# Redesigning a minibinder against a DUF6932 family protein

The target is a DUF6932 family protein from Synechococcales.

Target sequence: MAPPRFDPHGYLEAGIHLCTMEELEELFGWNNCRRGLLAQLREFVETELMQAAGQQAPLVLDGTFVTRHESPVEIVVVLLLDEIAEEHFWNGADLYSSHQTVRSRYQIRLYVHSATYGMDALSRIQGIDTVELLEKGLHHKHSKGVVRLN

Starting binder sequence: MSDDDDDDDDEQKEKAKKKLKKFLKKIKKLVEKVLKNGKNGKKDLQEASRELIKEVADEFPNNEDAIDEFAAALLKELKEVKKKMKKEKKK

Here is the predicted structure of the unmutated complex.
């Protein structure tokens, strides 16, 4: 599978790009800052998320980390609650209740998505900020891609 | 962390906080209504959650923090409701 491409403004091409953790580290870990964030993401997935969800739960990654930005400060992560096994759903929701701690400890900005309960984080985070669009001279509907981690 | 909201809109932030508190109280009323009348409790709870999130999102269209604070509070209450519904069925 071909690696995802960035547009001329540093955003991923529109769409959901599938990556394993290893592919994510290969494609987005091009400097020490990014490798640090990826190490924290791996720790979060292998400890907190595994404990809550009982599995490697599907995540969608967004934010400046999934752009050409040289020094992102955090990774935006959306936990797909409806794809967690039913017996673990509320443990995943509990993890979201701790999102401020997750942010402080792992530099992860955690959201949840659940169409079942109306939490539509995916629609809210895929847009580009209006101020940023104007600063770069982009159309107000300019879209970007995100990464799904499996 | 240098992203601050120190603009002259402190009054607007206080109005938003008061509106959000009113929505948080609606969670408790919603829970009570579903528990009293819910024969299809799980589905009724899911639909009520979707409606309430939509109301909050419509009220705060550009305030992601308010929506997220509300969503976290709603999920907490929904978890407690699910526990109560399980106890009611076993008795």
């Amino acid at each position: 599978m071909a690696p995802p491409r960035f547009d001329p403004h540093g955003y991923l091409e529109a769409g959901i790009h599938l990556c394993t953790m290893e592919e994510l580290e290969e494609l987005f870990g091009w400097n020490n800052c990014r490798r640090g964030l990826l190490a924290q993401l791996r720790e979060f997935v292998e400890t907190e998320l595994m404990q809550a969800a009982g599995q490697q739960a599907p995540l969608v990654l967004d934010g400046t980390f999934v752009t050409r930005h040289e020094s992102p400060v955090e990774i935006v992560v959306v936990l797909l609650l409806d794809e967690i096994a039913e017996e673990h759903f509320w443990n995943g929701a509990d993890l979201y209740s701790s999102h401020q701690t997750v942010r402080s400890r792992y530099q992860i900005r955690l959201y949840v998505h659940s169409a079942t309960y109306g939490m539509d984080a995916l629609s809210r985070i895929q847009g580009i900020d209006t101020v940023e669009l104007l600063e770069k001279g982009l159309h107000h509907k300019h879209s970007k891609g995100v990464v799904r981690l499996n | 962390m240098s992203d601050d909201d120190d603009d002259d809109d402190d009054e607007q932030k206080e109005k938003a906080k008061k509106k959000l508190k009113k929505f948080l109280k609606k969670i408790k009323k919603l829970v009570e209504k579903v528990l009293k009348n819910g024969k299809n409790g799980k589905k009724d709870l899911q639909e009520a959650s979707r409606e309430l999130i939509k109301e909050v999102a419509d009220e705060f269209p550009n305030n992601e923090d308010a929506i997220d604070e509300f969503a976290a509070a709603l999920l907490k209450e929904l978890k407690e409701v699910k526990k109560k519904m399980k106890k009611e069925k076993k008795k």

All structures and binding effects described here are computed predictions, and none is an experimental measurement.

## L75F

L75, in the binder's third helix, packs against the target's A93, Y96 and M119. With the replacement L75F, predicted binding is about the same as for the parent, the best design so far, which at this point is the starting sequence.

The phenylalanine keeps A93 and M119 but trades Y96 for the target's Y117, while the binder's L74 loses touch with M119. The larger ring seems to redistribute hydrophobic contact without a net gain, and L75 stays.

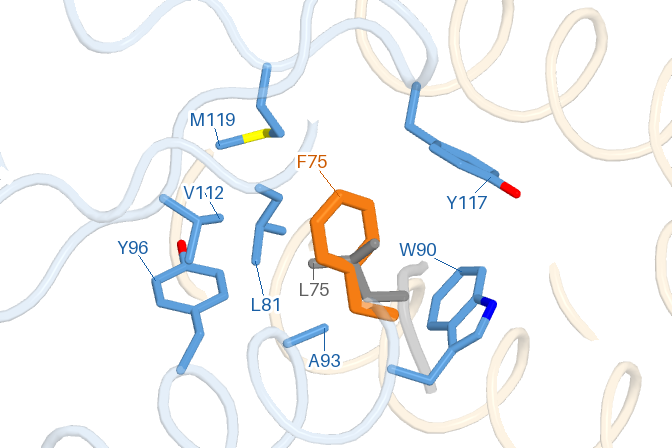
L75F among target residues including A93, Y96, Y117 and M119, with the old side chain in gray, the new one in orange and the target in blue. Here and below, any dashes link polar atoms that lie close in one sampled model; some don't hold up in repeat predictions, and the text doesn't count them.

## D65Q and D68E

These replacements change two aspartates in the binder's third helix. D65 forms a salt bridge with the target's R109. D68 forms another with R124, packs against Y111 and makes a backbone hydrogen bond to Y96. The design is predicted to bind about as well as the parent.

Q65 has no lasting contact, and E68 keeps Y96 and Y111 but lets go of R124. Both salt bridges vanish at no evident cost, perhaps because water competes well for such charges. The parent is retained.

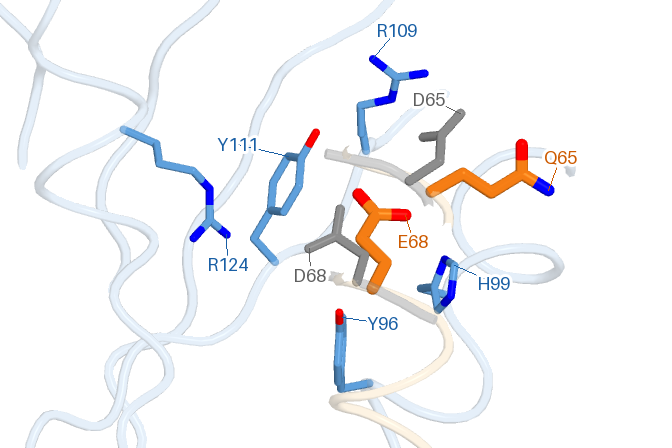
D65Q and D68E beside the target's Y96, R109, Y111 and R124.

## R50K and M85V

R50, in the binder's second helix, lies against the target's T116, Y117 and G118 and hydrogen bonds to the backbone of T116. M85, in the third helix, has no steady contact. Together, R50K and M85V are predicted to bind worse.

Lysine preserves the positive charge but loses the hydrogen bond and the contact with Y117, and V85 stays clear of the target. The loss of arginine's flat, hydrogen-bonding tip is a plausible cause, although this pair cannot separate the two replacements. Neither is kept.

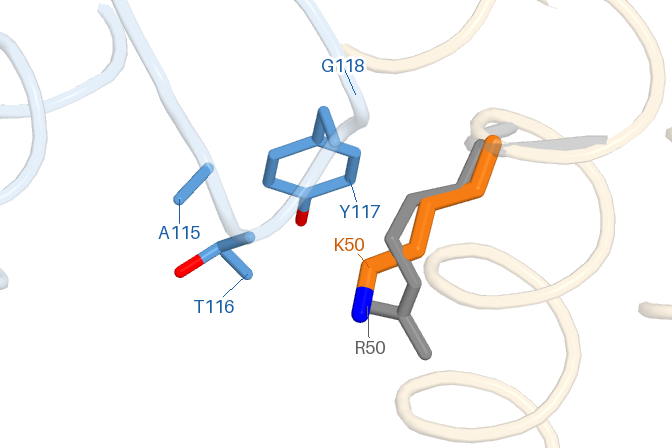
R50K next to the target's A115, T116, Y117 and G118.

## D68A and L78V

This design shortens two side chains in the binder's third helix: D68, which meets the target's Y96, Y111 and R124, and L78, which packs against W90 and Y117. The model has it binding worse than the parent.

A68 remains against Y96 and Y111 without the salt bridge, and V78 still reaches both aromatic rings. Elsewhere, the binder's E64 picks up Y111 and L75 picks up Y117, but S49 loses its hold on Y117 and L74 loses M119. Since the same salt bridge disappeared harmlessly with D65Q and D68E, shifted packing is the likelier explanation. The parent stands.

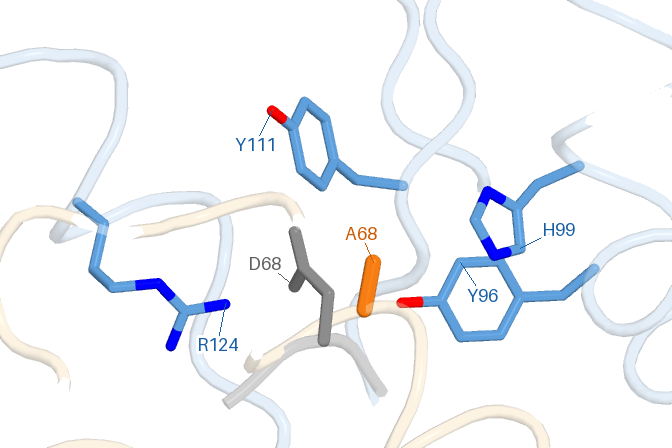
D68A with the target's Y96, H99, Y111 and R124.

## S49M and K82I

S49, in the binder's second helix, rests on the target's Y117 and hydrogen bonds to its backbone. K82, in the third helix, lies against W90. With both replaced, the design is predicted to bind far worse.

The model cannot place this binder with confidence, so there are no new contacts to read. Methionine has no hydroxyl for the hydrogen bond and may crowd a spot that suits serine, though the branched isoleucine could also contribute. Both replacements are dropped.

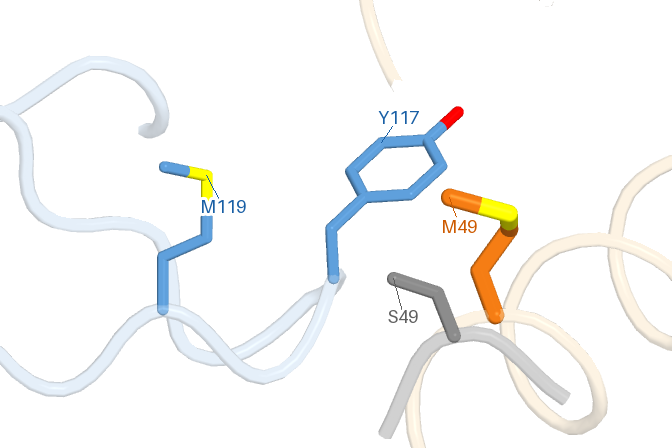
S49M near the target's Y117 and M119.

## R50Y and I67Q

R50Y puts an aromatic ring in place of the binder arginine that contacts the target's T116 to G118. I67Q changes a third-helix residue that only grazes R124. Predicted binding is far worse for the pair.

No reliable arrangement of the complex emerges. A rigid tyrosine may be unable to follow the target's backbone as arginine does, and a polar residue at 67 might disturb the binder's own packing. The effects cannot be told apart, and the parent is unchanged.

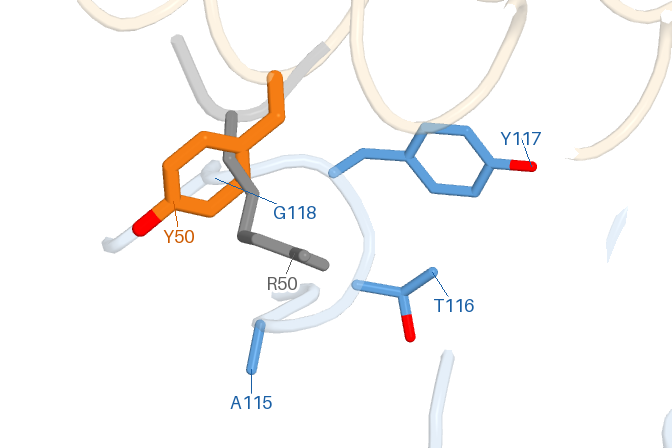
R50Y alongside the target's A115, T116, Y117 and G118.

## R50M

Here the binder's R50, with its packing along the target's T116 to G118 and its hydrogen bond to T116, is replaced alone. The design is predicted to bind worse.

Methionine still covers Y117 and G118 but loses T116 entirely. Lysine offered charge and methionine offers a long nonpolar chain, yet neither makes the backbone hydrogen bond. That shared loss suggests that arginine's guanidinium group matters, and R50 stays.

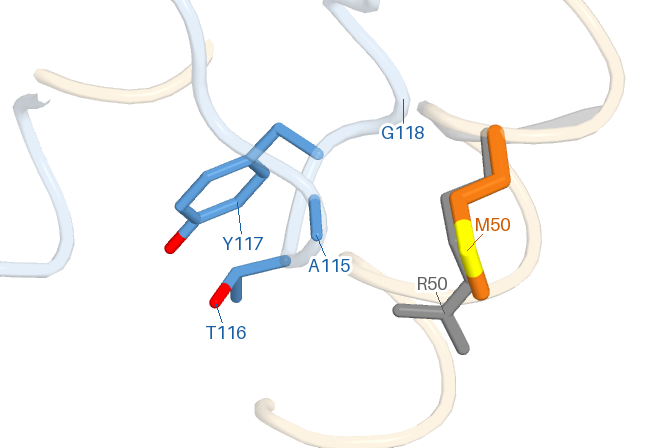
R50M against the target's T116, Y117 and G118.

## K82M

The binder's K82 touches only the target's W90 and has no salt-bridge partner on the target. With K82M as its sole replacement, the design is predicted to bind better.

M82 packs on the same tryptophan, and the binder's L75 now reaches that ring too. Methionine probably keeps the useful part of lysine, a long flexible chain, without holding a charge beside a hydrophobic surface. This design becomes the parent.

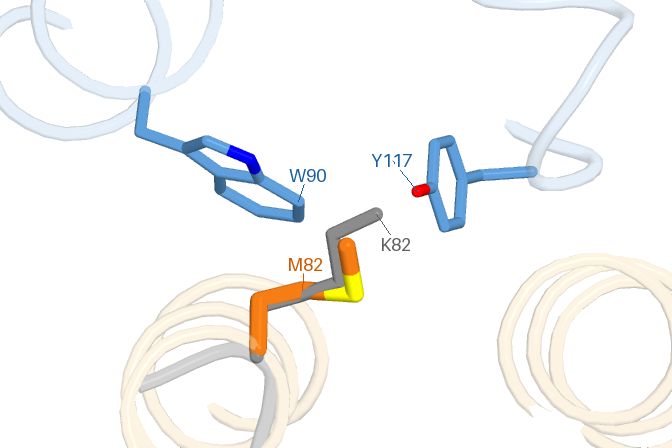
K82M with the target's W90 and Y117.

## L78Y

The binder's L78 contacts both W90 and Y117 of the target. Tyrosine in its place gives a design that is predicted to bind far worse.

The model no longer settles on a trustworthy complex. A likely reading is that the space by the two target rings fits leucine but cannot take a longer, rigid side chain with a polar tip. L78 is retained.

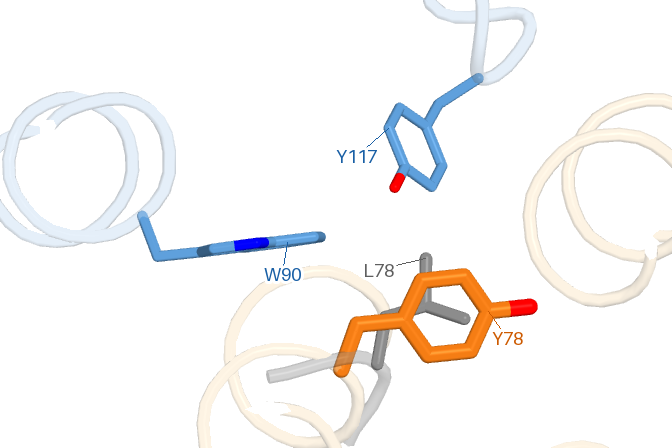
L78Y beside the target's W90 and Y117.

## A72V and L75W

In the binder's third helix, A72 touches the target's Y96, while L75 now contacts W90, A93 and M119. Enlarging both leaves predicted binding essentially unchanged.

V72 stays on Y96, and W75 adds the target's L81 and Y117 to the leucine's partners. However, the binder's D68 loses its contacts with Y96 and Y111, and K79 no longer packs on D94. As with L75F, gains around the larger ring appear to be offset elsewhere. The parent carries on without these replacements.

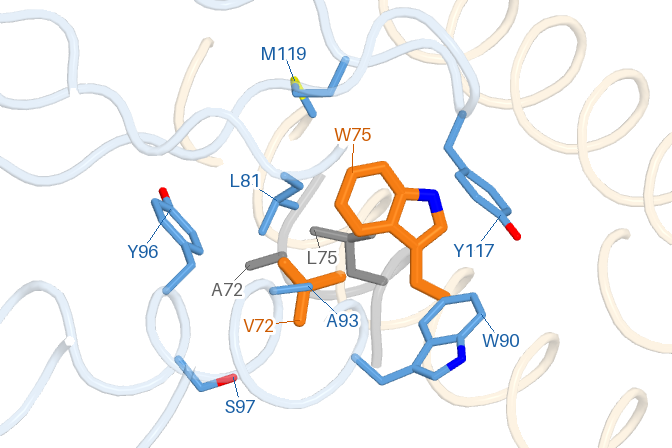
A72V and L75W among the target's L81, W90, A93, Y96, Y117 and M119.

## D68E and L74F

The binder's D68 contacts the target's Y96, Y111 and R124, and L74, in the same helix, packs on M119. This combination is predicted to bind far worse than the parent.

E68 lies against Y96, H99 and Y111, with neither the backbone hydrogen bond nor the salt bridge. F74 hardly reaches M119, the binder's A71 loses that residue, and L75 loses W90. D68E was tolerated alongside D65Q, so suspicion falls on the phenylalanine, which may distort the packing around M119, though it is not tested alone. Neither replacement is adopted.

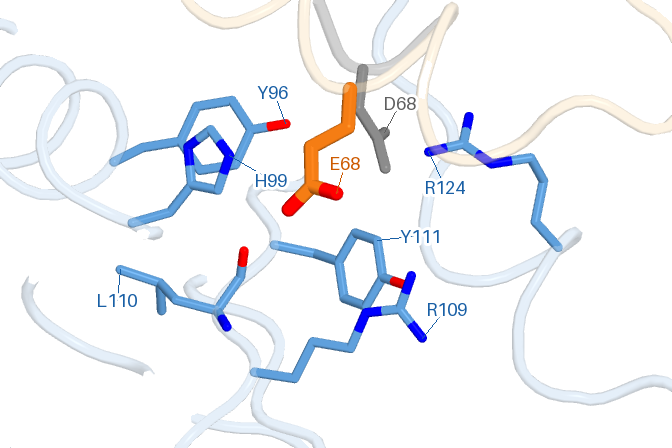
D68E surrounded by the target's Y96, H99, R109, Y111 and R124.

## L45A and K79S

L45, in the binder's second helix, makes no steady contact with the target. K79, in the third, packs on W90 and D94 and forms a salt bridge with D94. With both shortened, the design is predicted to bind better.

A45 just brushes the target's Y117, and S79 keeps W90 while hydrogen bonding to D94. One turn along the helix, the binder's K83 now packs on W90, hydrogen bonds to N91 and takes over the salt bridge with D94, while E64 stops packing on R124. The small serine may make room for K83, but L45A could share the credit. Both replacements enter the new parent.

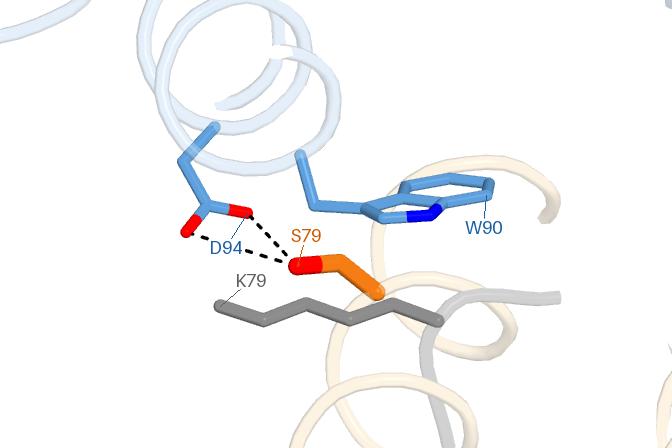
K79S by the target's W90 and D94.

## A48G and A71I

The binder's A48, in the second helix, has no regular target partner, and A71, in the third, touches M119. The model predicts better binding when they become glycine and isoleucine.

G48 makes no contact either, whereas I71 spans the target's M119 and Y96. The binder's D68 gives up its hydrogen bond to Y96 and its packing on Y111. Isoleucine plausibly fills hydrophobic space that alanine left open, although the effect of A48G is not separated out. Both are carried forward.

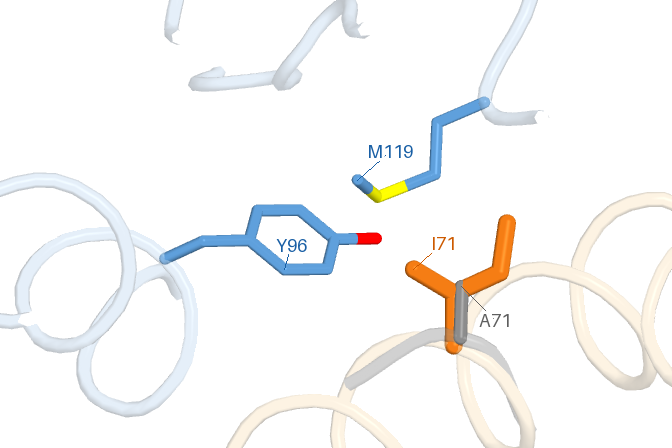
A71I with the target's Y96 and M119.

## E64H

In this parent, E64 in the binder's third helix forms a salt bridge with the target's R124. Histidine at this position makes no clear difference to predicted binding.

H64 hydrogen bonds to R124 and packs against it. One polar interaction seems able to stand in for another here, so a negative charge does not appear essential. The parent keeps E64.

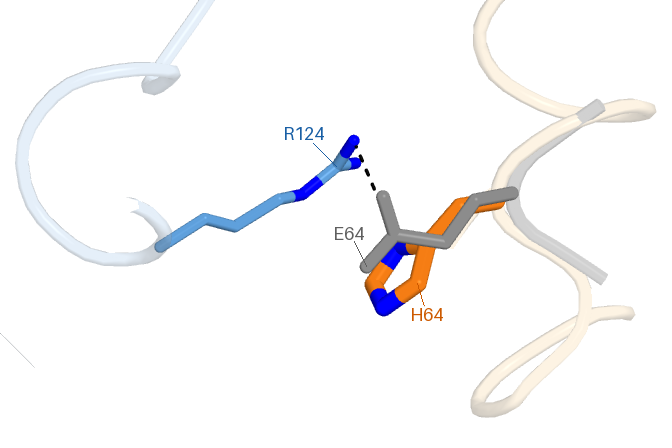
E64H next to the target's R124.

## D10A

D10 sits in the binder's first helix, at the end of an acidic stretch, and has no steady contact with the target. The D10A design is predicted to bind about the same as the parent.

The alanine makes no contact either, as one might expect of a position away from the interface. The replacement is not kept.

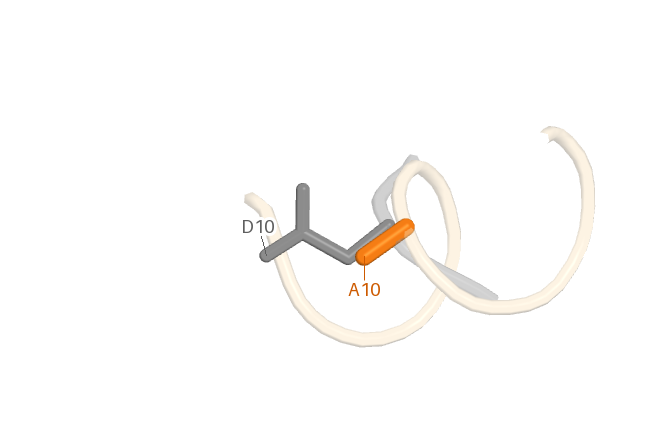
D10A, with no target residue near enough to be drawn.

## I71V and S79Y

The binder's I71 packs against the target's Y96 and M119, while S79 touches W90 and hydrogen bonds to D94. Replacing both yields a design predicted to bind worse.

V71 keeps both partners with one carbon fewer. Y79 packs on W90 and D94 without the hydrogen bond, and the binder's K83 loses its contacts with W90, N91 and D94. This fits the idea that a large residue at 79, lysine or tyrosine, shuts K83 out, although looser packing at 71 may add to the loss. The parent remains in place.

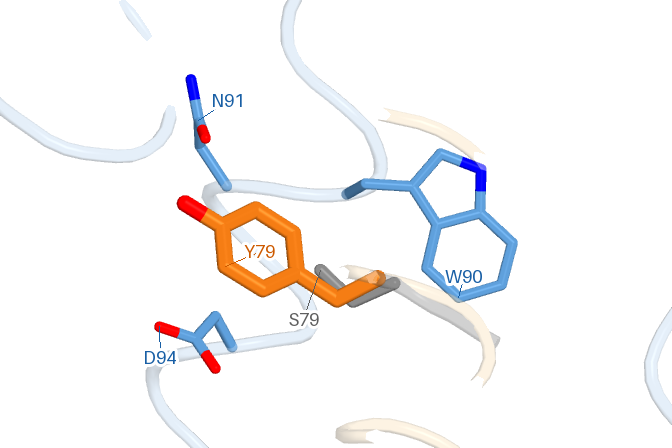
S79Y near the target's W90, N91 and D94.

## A45W

The binder's A45 makes only glancing contact with the target's Y117. With tryptophan there, the design is predicted to bind far worse.

Despite its size, W45 also only skims Y117, and the binder's K83 stops packing on W90. These small changes do not explain so large a drop. The ring may strain the packing between the binder's helices, but that is conjecture. A45 stays.

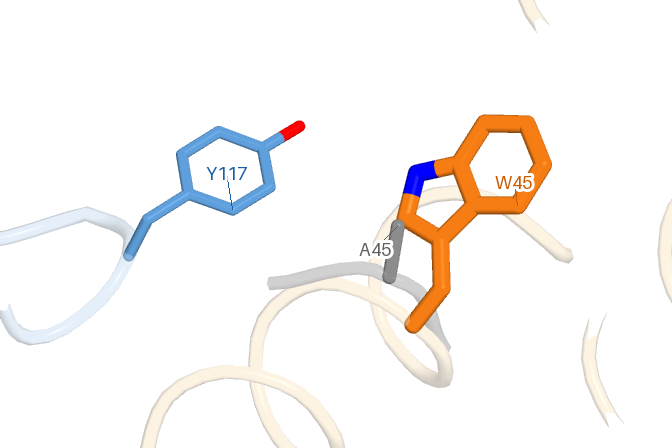
A45W beside the target's Y117.

## The final design

The best design overall is the parent formed when A48G and A71I are added to K82M, L45A and K79S. It is predicted to bind far better than the starting sequence, and its interface is modelled with confidence.

Final binder sequence: MSDDDDDDDDEQKEKAKKKLKKFLKKIKKLVEKVLKNGKNGKKDAQEGSRELIKEVADEFPNNEDAIDEFIAALLKELSEVMKKMKKEKKK

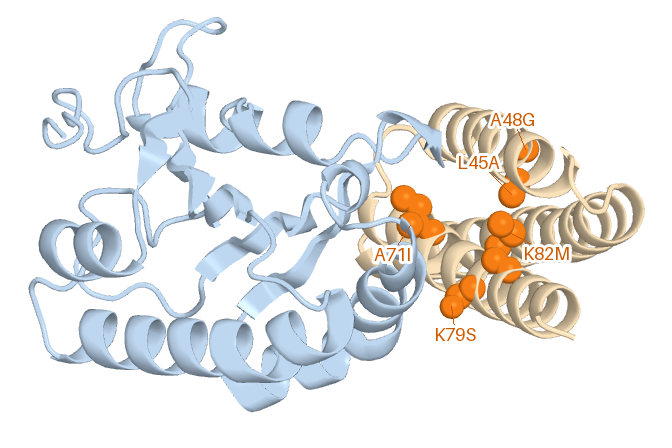
The final complex, with the target in pale blue, the binder in pale orange and the side chains that differ from the start as orange spheres.

## What this target wants from a binder

The predictions favor a binder whose third helix lays nonpolar side chains over the target's W90, Y96, Y117 and M119. In the final design these are I71, A72, L75, L78 and M82. Methionine in place of lysine at binder position 82 is the one gain traced to a single replacement. Position 75 accepts larger aromatic rings without benefit, while the models favor leucine at 74 and 78.

In the binder's second helix, the predictions favor S49 and R50, which hydrogen bond to the backbone of the target's Y117 and T116. Q46 and I53 pack along the same stretch, and K42 pairs with the target's E86, but these three are untested.

Near the target's W90, N91 and D94, the favored arrangement is a small serine at binder position 79 with lysine at 83. The salt bridges from binder positions 64, 65 and 68 to the target's R109 and R124 look more replaceable.

The main thing to avoid is bulk where it does not seem to fit. Tryptophan at binder position 45 and tyrosine at 78 each sharply weaken predicted binding on their own. Designs carrying methionine at 49, tyrosine at 50 or 79, or phenylalanine at 74 are also predicted to bind worse, though each of those comes with a second replacement.